# Reading a nanobody interface on a DUF1801 domain-containing protein

The surface of the target covered by this nanobody was built from helices and had two characters. One part, lined by D23, N26, Q27, G30, L31, R33 and A34, with E11 nearby, offered polar side chains around an exposed leucine. The other ran from E102 and D103, both acidic, into the greasier stretch L105, A106, A107, A109 and P110. A binder here had to satisfy negative charge at one end and cover small hydrophobic residues beside it.

The target was a DUF1801 domain-containing protein from the Terrabacteria group. The structures were modelled, and every statement about binding rests on computed interface scores, not on experiments.

Target sequence: MAGGKPAVTPEHILTGHTPEIVDLANQLRGLVRAAAAELAETAYPVWHAIGYRHPAAGYVCGIFPYADHLKVYFEHGRFLPDPAGVLEGDGQQTRYVRIQDEDELAAKAPALADLVTAGIGFKN

Starting nanobody sequence: QVQLVESGGGLVQAGGSLRLSCGASGTFSDRDIVGWYRQASGKQRELVASIFAQGATYYADSVKGRFTISRDNAKNTVYLQMNSLKPEDTAVYYCKARVRDSGPSERYWGQGTQVTVSS

Co-folded model of the target and the binder:
């Protein structure tokens, strides 16, 4: 490839995953976009993730596909309100929401949308 | 017993429009995702569009700007409006949803409706 590297896309991140995981990830992308249209979507090949950055708040969250599930990591998840109790993990500030199938995505979708909005509003 | 019924398919000229309907004998879940999928001859079924109960949507790149998924809760029906149809859109179209009738809710596929786009 002369002149430089091609841009990496969300579809490239999803390459090699099962059709079920690809469909689930793409539905999550729609959910995040609906929650906050101003987020910039970027593929992060080093993380193997699709990330979301707000122009004022910075990096907010990312979709991490695995072989049989997805995790949605929230950069400041420890500090976000979680009345539905969907956040997991024990990192110093990050937390994630685990999604295994469409039923779980559907059940957690309102909480995920609220977490995206809260993450945008978070002040360091 | 049929739980999901697709309708609205048919033969249409390229550039034309069709509106597909997905109706349920039971009730669509308030917390479900309804998806439209298509399967062209010899290919795997692919997700075309989805709508969450709260209204968020997803579209495959091949249909963005041309197809619109919507939900009418009063009619217990999900629609796929397909505009600017191309021969490449020729496929059997299926809806998938979780529906409750008289027992636990289950996720079903409809039997499909044929869409054929001629040039």

Residues are numbered sequentially along each chain, so the nanobody positions do not follow a standard antibody scheme.

In the starting model, binder residues I33 (CDR1) and F52 (CDR2) covered the hydrophobic stretch, with F52 also reaching target Q27 and L31. Binder S50 and Y58, both in CDR2, lay against the polar helix. From CDR3, binder K96, R98 and R107 faced target E102 and D103. Binder D32 was the odd one out: an acid close to the target's acidic D103. Each mutant below was built on the reference, meaning the best design so far, and was compared with it.

## 1. S29F/E106A

This mutant paired a CDR1 replacement, S29F, with a CDR3 replacement, E106A. Neither binder S29 nor binder E106 had a steady contact with the target. One change introduced a large aromatic side chain, and the other removed a negative charge.

The double mutant came out ahead in the prediction and became the new reference. Neither F29 nor A106 of the binder gained a steady target contact, so the contacts do not explain the gain. Losing an acid from a binder that faces E102 and D103 may have helped, but the two replacements were never separated.

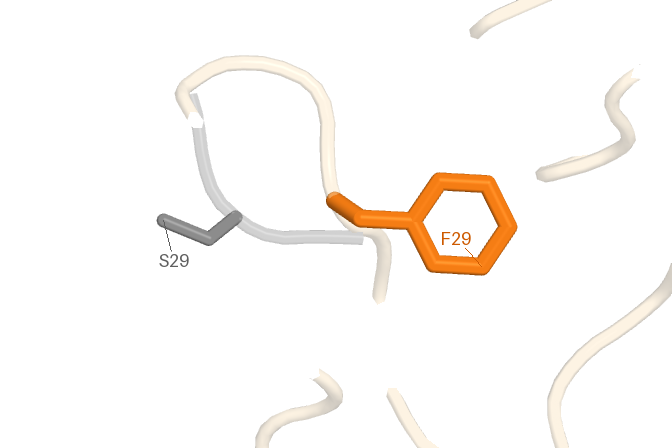
Close-up of S29F, with the old side chain in gray and the new one in orange; target residues are blue in these close-ups, but none is close enough to be drawn here. Only one of the repeated predictions is pictured each time, with dashes for its possible hydrogen bonds; the discussion ignores those that don't recur across predictions.

## 2. D32I/I33R

Two neighbouring CDR1 residues changed together. Binder D32 sat near target D103, like charge facing like charge, while binder I33 packed against target L105 and A106. The mutant exchanged the acid for a hydrophobic side chain and the hydrophobic side chain for a positive one.

The modelled interaction became far weaker, and the reference was kept. The model no longer placed either new side chain reliably. A likely contributor is the charge of R33 in a spot where isoleucine had met hydrophobic residues, although the pair cannot apportion the loss.

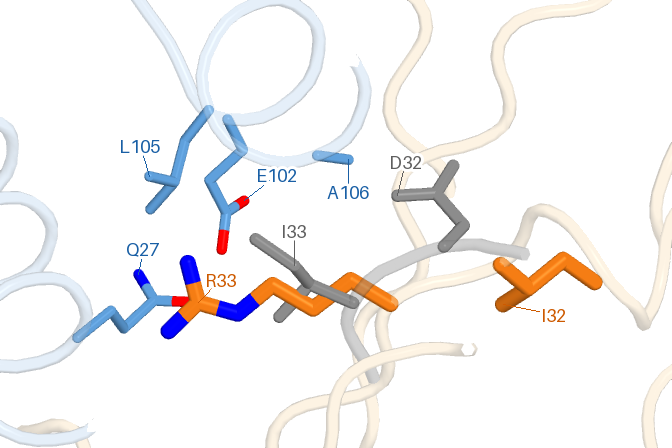
Close-up of D32I/I33R, laid onto the earlier design's pose, with target residues Q27, E102, L105 and A106.

## 3. D32G/R107F

This mutant again removed the acid at binder position 32, this time leaving glycine, and also altered CDR3 through R107F. In the reference, binder R107 lay against target E102 and formed a salt bridge with target D103. Phenylalanine kept bulk at that position but gave up the positive charge.

Predicted affinity fell sharply, so neither replacement was carried forward. Binder F107 still packed against target E102 and D103, whereas G32 made only slight contact with target A106. An uncharged ring probably could not replace arginine's attraction to two acids, but the glycine may have contributed too.

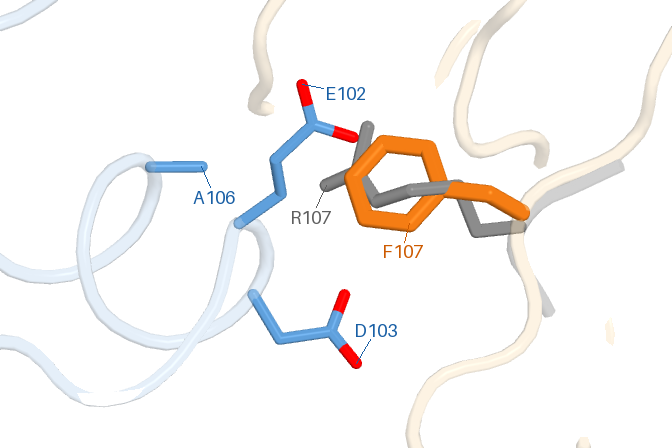
Close-up of R107F, with target residues E102, D103 and A106.

## 4. Q54V

Here a single CDR2 residue changed. Binder Q54 lay at the edge of the hydrophobic patch, making only light contact with target L31, A109 and P110. Valine was smaller and had no polar group.

Predicted binding was stronger, and Q54V joined S29F and E106A in the reference. Binder V54 now packed against target P110. A hydrophobic side chain plausibly suited this proline better than a polar one. In the same model, binder D32 was no longer listed close to target D103 and made only slight contact with target A106.

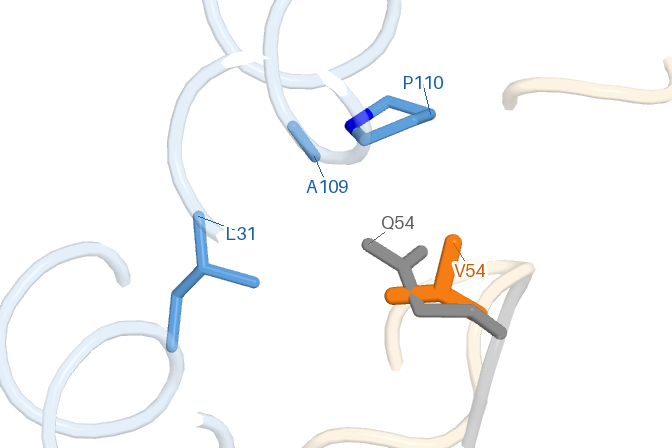
Close-up of Q54V, with target residues L31, A109 and P110.

## 5. S50N/R107Y

This mutant joined a CDR2 replacement to a CDR3 one. Binder S50 hydrogen-bonded to target Q27 and packed against it. Binder R107 packed against target E102 and formed salt bridges with both E102 and D103. Asparagine was polar but larger than serine; tyrosine was aromatic and uncharged.

The mutant fell far behind in the prediction, and the reference stood. Neither new residue had a dependable modelled position. Loss of the positive charge at binder position 107 is a reasonable partial explanation, with the share due to S50N unknown.

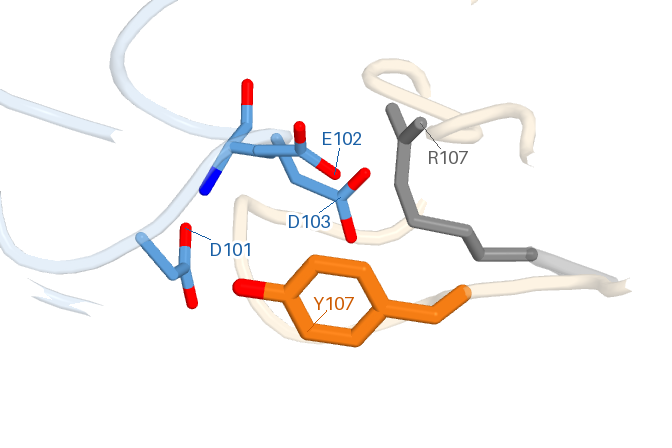
Close-up of R107Y, laid onto the earlier design's pose, with target residues D101, E102 and D103.

## 6. Y58E/R107K

Binder Y58, in CDR2, packed against target N26 and Q27, while binder R107 made its salt bridges to target E102 and D103. The mutant put a negatively charged side chain in place of the tyrosine and exchanged arginine for lysine, which kept the positive charge.

Predicted affinity decreased by a large margin, leaving the reference unchanged. No trustworthy placement emerged for either E58 or K107. Glutamate lacked the aromatic ring that had covered N26 and Q27, a likely part of the problem, but this mutant alone could not assign the loss.

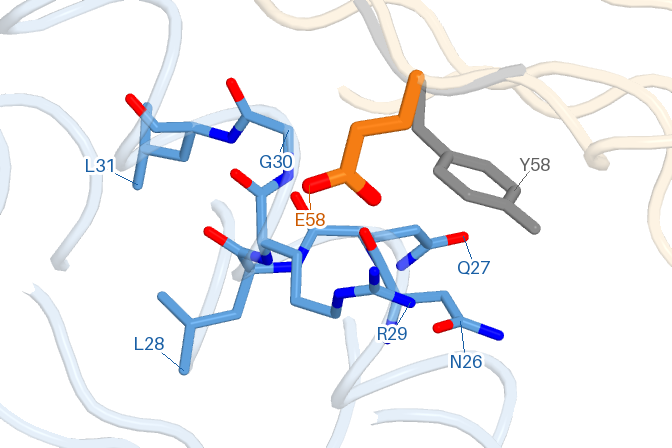
Close-up of Y58E, laid onto the earlier design's pose, with target residues N26, Q27, L28, R29, G30 and L31.

## 7. R107K

The lysine replacement was now tested alone. Binder R107 still packed against target E102 and bridged both E102 and D103, so the mutant asked whether positive charge by itself was enough at this CDR3 position.

Predicted binding was weaker, though the drop was smaller than for Y58E/R107K, and arginine stayed. Binder K107 made only faint contact with target D103 and lost its contact with E102. Arginine's larger charged group probably served this pair of acids better. The difference between the two mutants also suggests that Y58E added harm of its own.

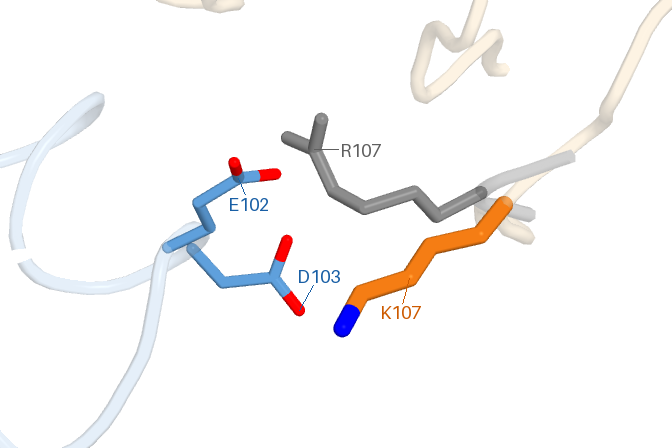
Close-up of R107K, with target residues E102 and D103.

## 8. D32N

This mutant returned to CDR1 with a modest change, replacing an acid with an uncharged side chain of similar size. In the reference, binder D32 only grazed target A106.

The modelled interaction got weaker, and D32 was retained. Binder N32 made the same light contact with target A106, so the contacts do not account for the loss. Removing an acid near the target's acidic residues might have been expected to help, yet the prediction did not bear this out.

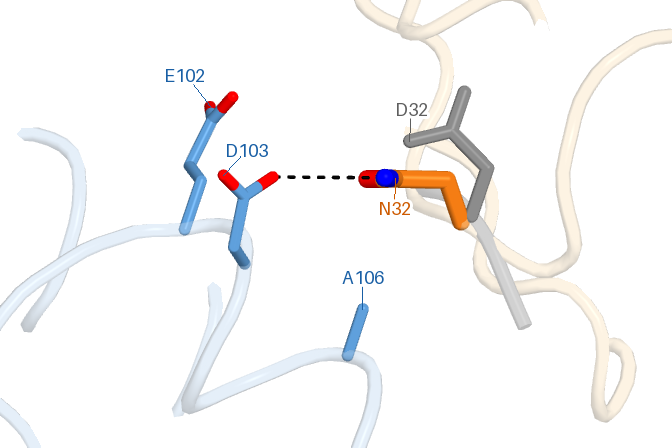
Close-up of D32N, with target residues E102, D103 and A106.

## 9. R98I

Binder R98, in CDR3, formed a salt bridge with target D103. Isoleucine replaced its long, positively charged side chain with a hydrophobic one.

The mutant came out far behind in the prediction and was not carried forward. The modelled placement of I98 was too uncertain to interpret contact by contact. The simplest inference is that a hydrophobic side chain could not replace the charge pairing with D103.

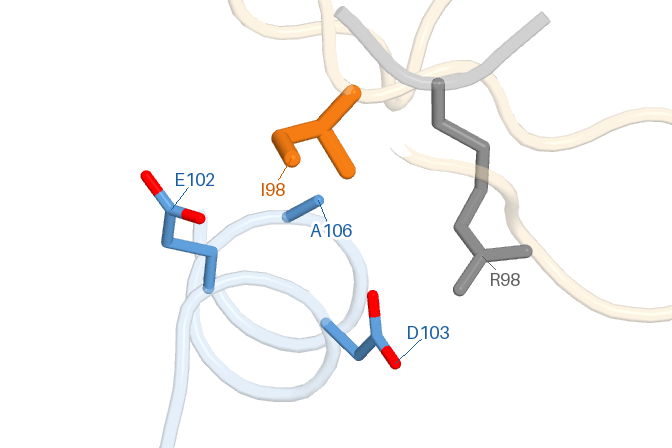
Close-up of R98I, with target residues E102, D103 and A106.

## 10. Y58R

At binder position 58, the tyrosine packing against target N26 and Q27 gave way to arginine, a long side chain with a positive charge instead of an aromatic ring.

Predicted affinity dropped steeply, and Y58 remained in the reference. The model could not settle on a position for R58. Since glutamate had also accompanied a large loss here, the missing ring offers a more consistent explanation than the sign of the charge.

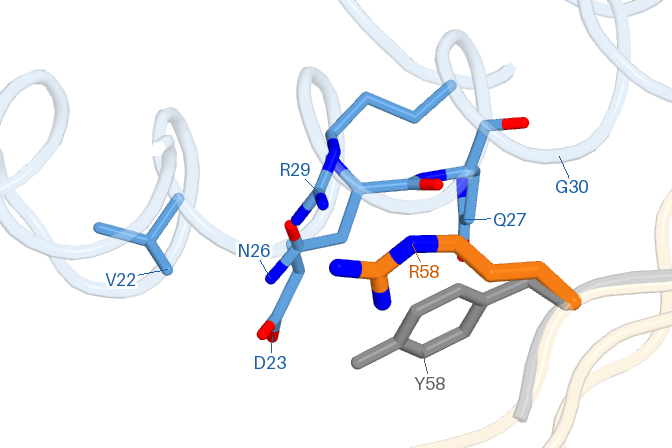
Close-up of Y58R, laid onto the earlier design's pose, with target residues V22, D23, N26, Q27, R29 and G30.

## 11. F52Q

Binder F52 was a broad CDR2 contact, packing against target Q27, L31, L105 and A109 and so touching both parts of the surface. Glutamine replaced its aromatic ring with a polar, uncharged side chain.

Predicted binding was much weaker, and the reference kept F52. Q52 had no reliably modelled pose. A polar side chain was probably a poor substitute among L31, L105 and A109.

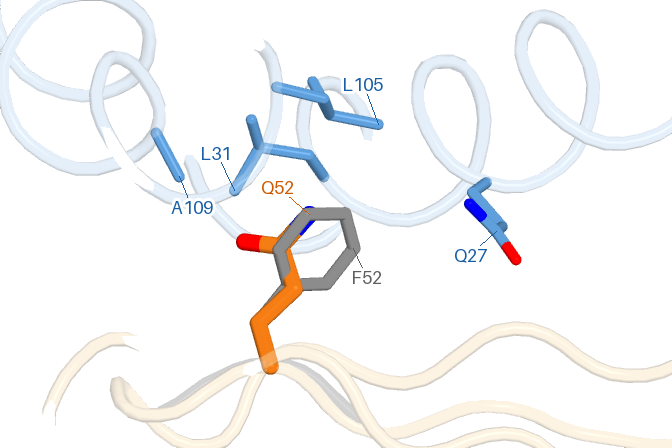
Close-up of F52Q, laid onto the earlier design's pose, with target residues Q27, L31, L105 and A109.

## 12. D32T

Threonine now replaced the CDR1 acid whose only listed contact was a light touch on target A106. The new side chain was polar but uncharged.

The modelled interaction weakened greatly, so D32 stayed once more. T32 could not be positioned with confidence. The slight contact made by D32 does not explain so large a loss; its role may lie outside the direct contacts, which the model leaves unresolved.

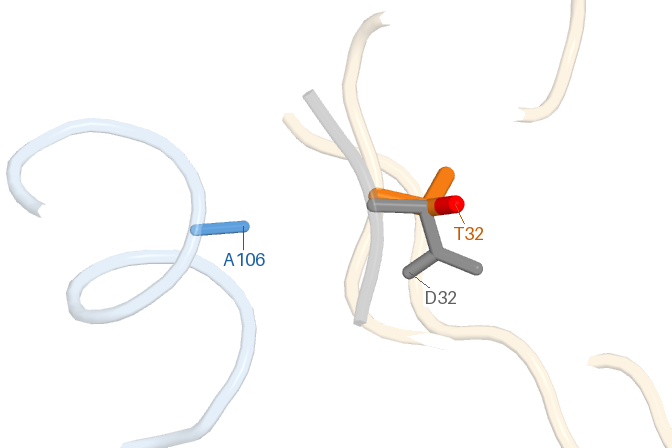
Close-up of D32T, with target residue A106.

## 13. F52L/R107N

One replacement kept a hydrophobic side chain in CDR2 but removed the ring of binder F52, which covered target Q27, L31, L105 and A109. The other replaced binder R107, the salt-bridge partner of target E102 and D103, with uncharged asparagine.

The double mutant lost heavily in predicted affinity and was set aside. Neither L52 nor N107 was confidently placed. Loss of charge at position 107 likely contributed, while leucine's smaller, nonaromatic side chain may also have mattered.

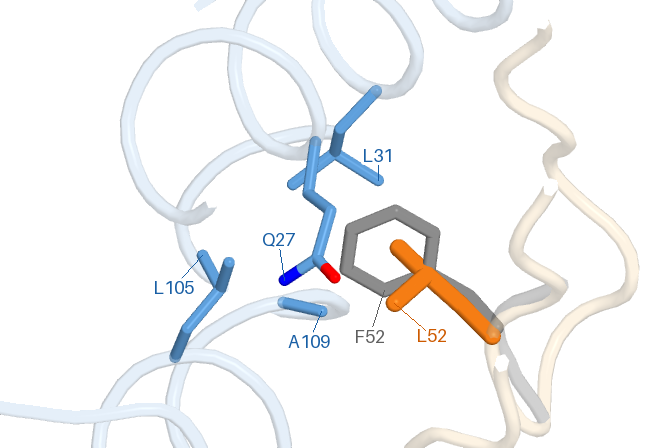
Close-up of F52L, laid onto the earlier design's pose, with target residues Q27, L31, L105 and A109.

## 14. I33L

This was a conservative replacement in CDR1. Binder I33 packed against target L105 and A106, and leucine offered the same hydrophobic character and nearly the same size, with a different branching pattern.

Predicted binding nevertheless came out far weaker, and I33 was kept. Binder L33 still packed against both L105 and A106, so the listed contacts do not explain the result. Sensitivity to side-chain shape is possible, but only an inference.

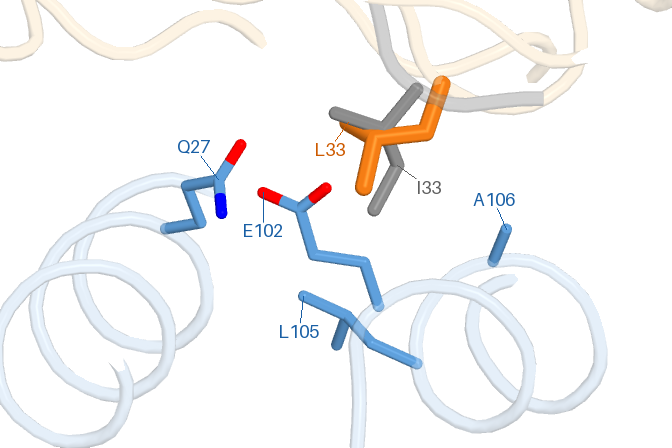
Close-up of I33L, with target residues Q27, E102, L105 and A106.

## 15. Y58T

Threonine replaced the CDR2 tyrosine that packed against target N26 and Q27. It retained a hydroxyl group but was much smaller and had no ring.

The mutant trailed far behind the reference in the prediction, which therefore kept Y58. T58 lacked a credible modelled placement. With glutamate, arginine and threonine all linked to large predicted losses, the shared absence of an aromatic ring remained the likeliest reason.

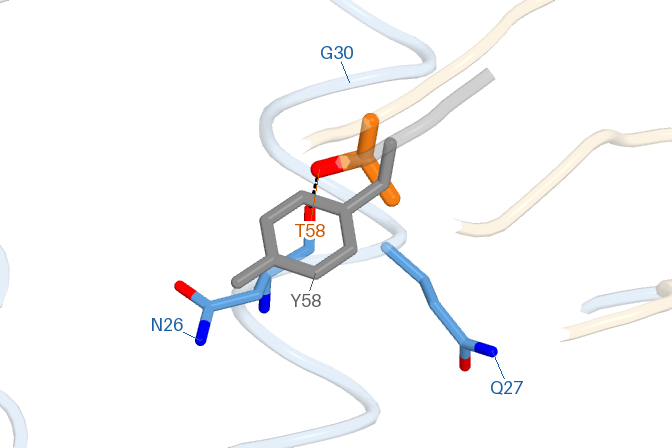
Close-up of Y58T, with target residues N26, Q27 and G30.

## 16. S50R/R107K

Binder S50 both hydrogen-bonded to and packed against target Q27; arginine made that position much larger and positively charged. Alongside it, lysine again replaced R107, the CDR3 partner of target E102 and D103.

Predicted affinity fell far below that of the reference, and neither replacement was adopted. The modelled positions of R50 and K107 were both unreliable. Because R107K alone had cost less, S50R probably added to the loss, perhaps through its bulk.

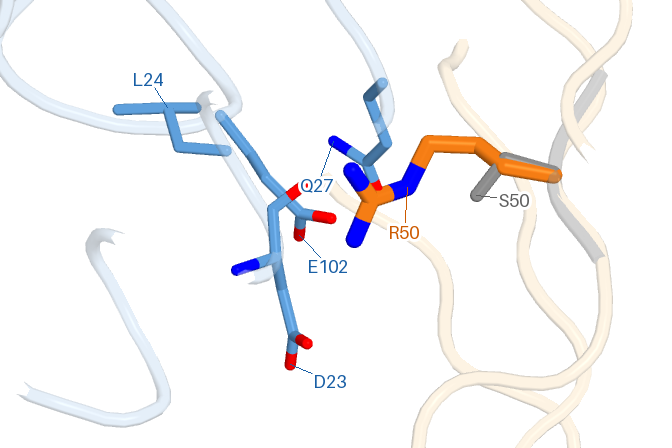
Close-up of S50R, laid onto the earlier design's pose, with target residues D23, L24, Q27 and E102.

## The final design and what this target wants

The best design overall was the reference established by Q54V, carrying S29F, E106A and Q54V. Its predicted binding was far stronger than that of the starting nanobody, and its interface was modelled with confidence.

Final nanobody sequence: QVQLVESGGGLVQAGGSLRLSCGASGTFFDRDIVGWYRQASGKQRELVASIFAVGATYYADSVKGRFTISRDNAKNTVYLQMNSLKPEDTAVYYCKARVRDSGPSARYWGQGTQVTVSS

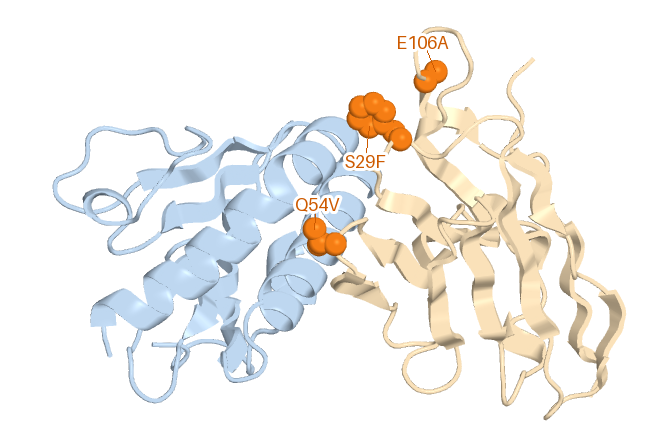
The whole final complex, with the target in pale blue, the binder in pale orange and the side chains that differ from the start as orange spheres.

The predictions favor a binder that meets this target with positive charge in CDR3 and a hydrophobic and aromatic surface in CDR1 and CDR2. Opposite target E102 and D103, arginine was favored at binder position 107: lysine alone was worse, and the uncharged substitutes fared badly, though always alongside another change. R98 also appears important for its charge, on the evidence of one replacement. K96 bridged target E102 as well, but was never varied.

Against target L105 and A106, isoleucine at position 33 was favored even over leucine, for reasons the contacts leave open. At position 52, phenylalanine suited the surface formed by Q27, L31, L105 and A109; glutamine alone was poor, while the evidence against leucine is shared with R107N. At position 58, an aromatic side chain seems to be needed beside N26 and Q27. At position 54, a small hydrophobic side chain beside P110 was better than glutamine. Serine at position 50 is best left alone near Q27, although both larger substitutes were tested only in pairs.

D32 carries a caution: every replacement tried there accompanied a predicted loss, two of them as single changes, despite the nearby acids and the lack of a strong contact. The benefit of S29F/E106A likewise belongs to the pair. The main things to avoid are losing positive charge opposite E102 and D103, placing polar side chains in the hydrophobic patch, and assuming that a conservative replacement will be harmless.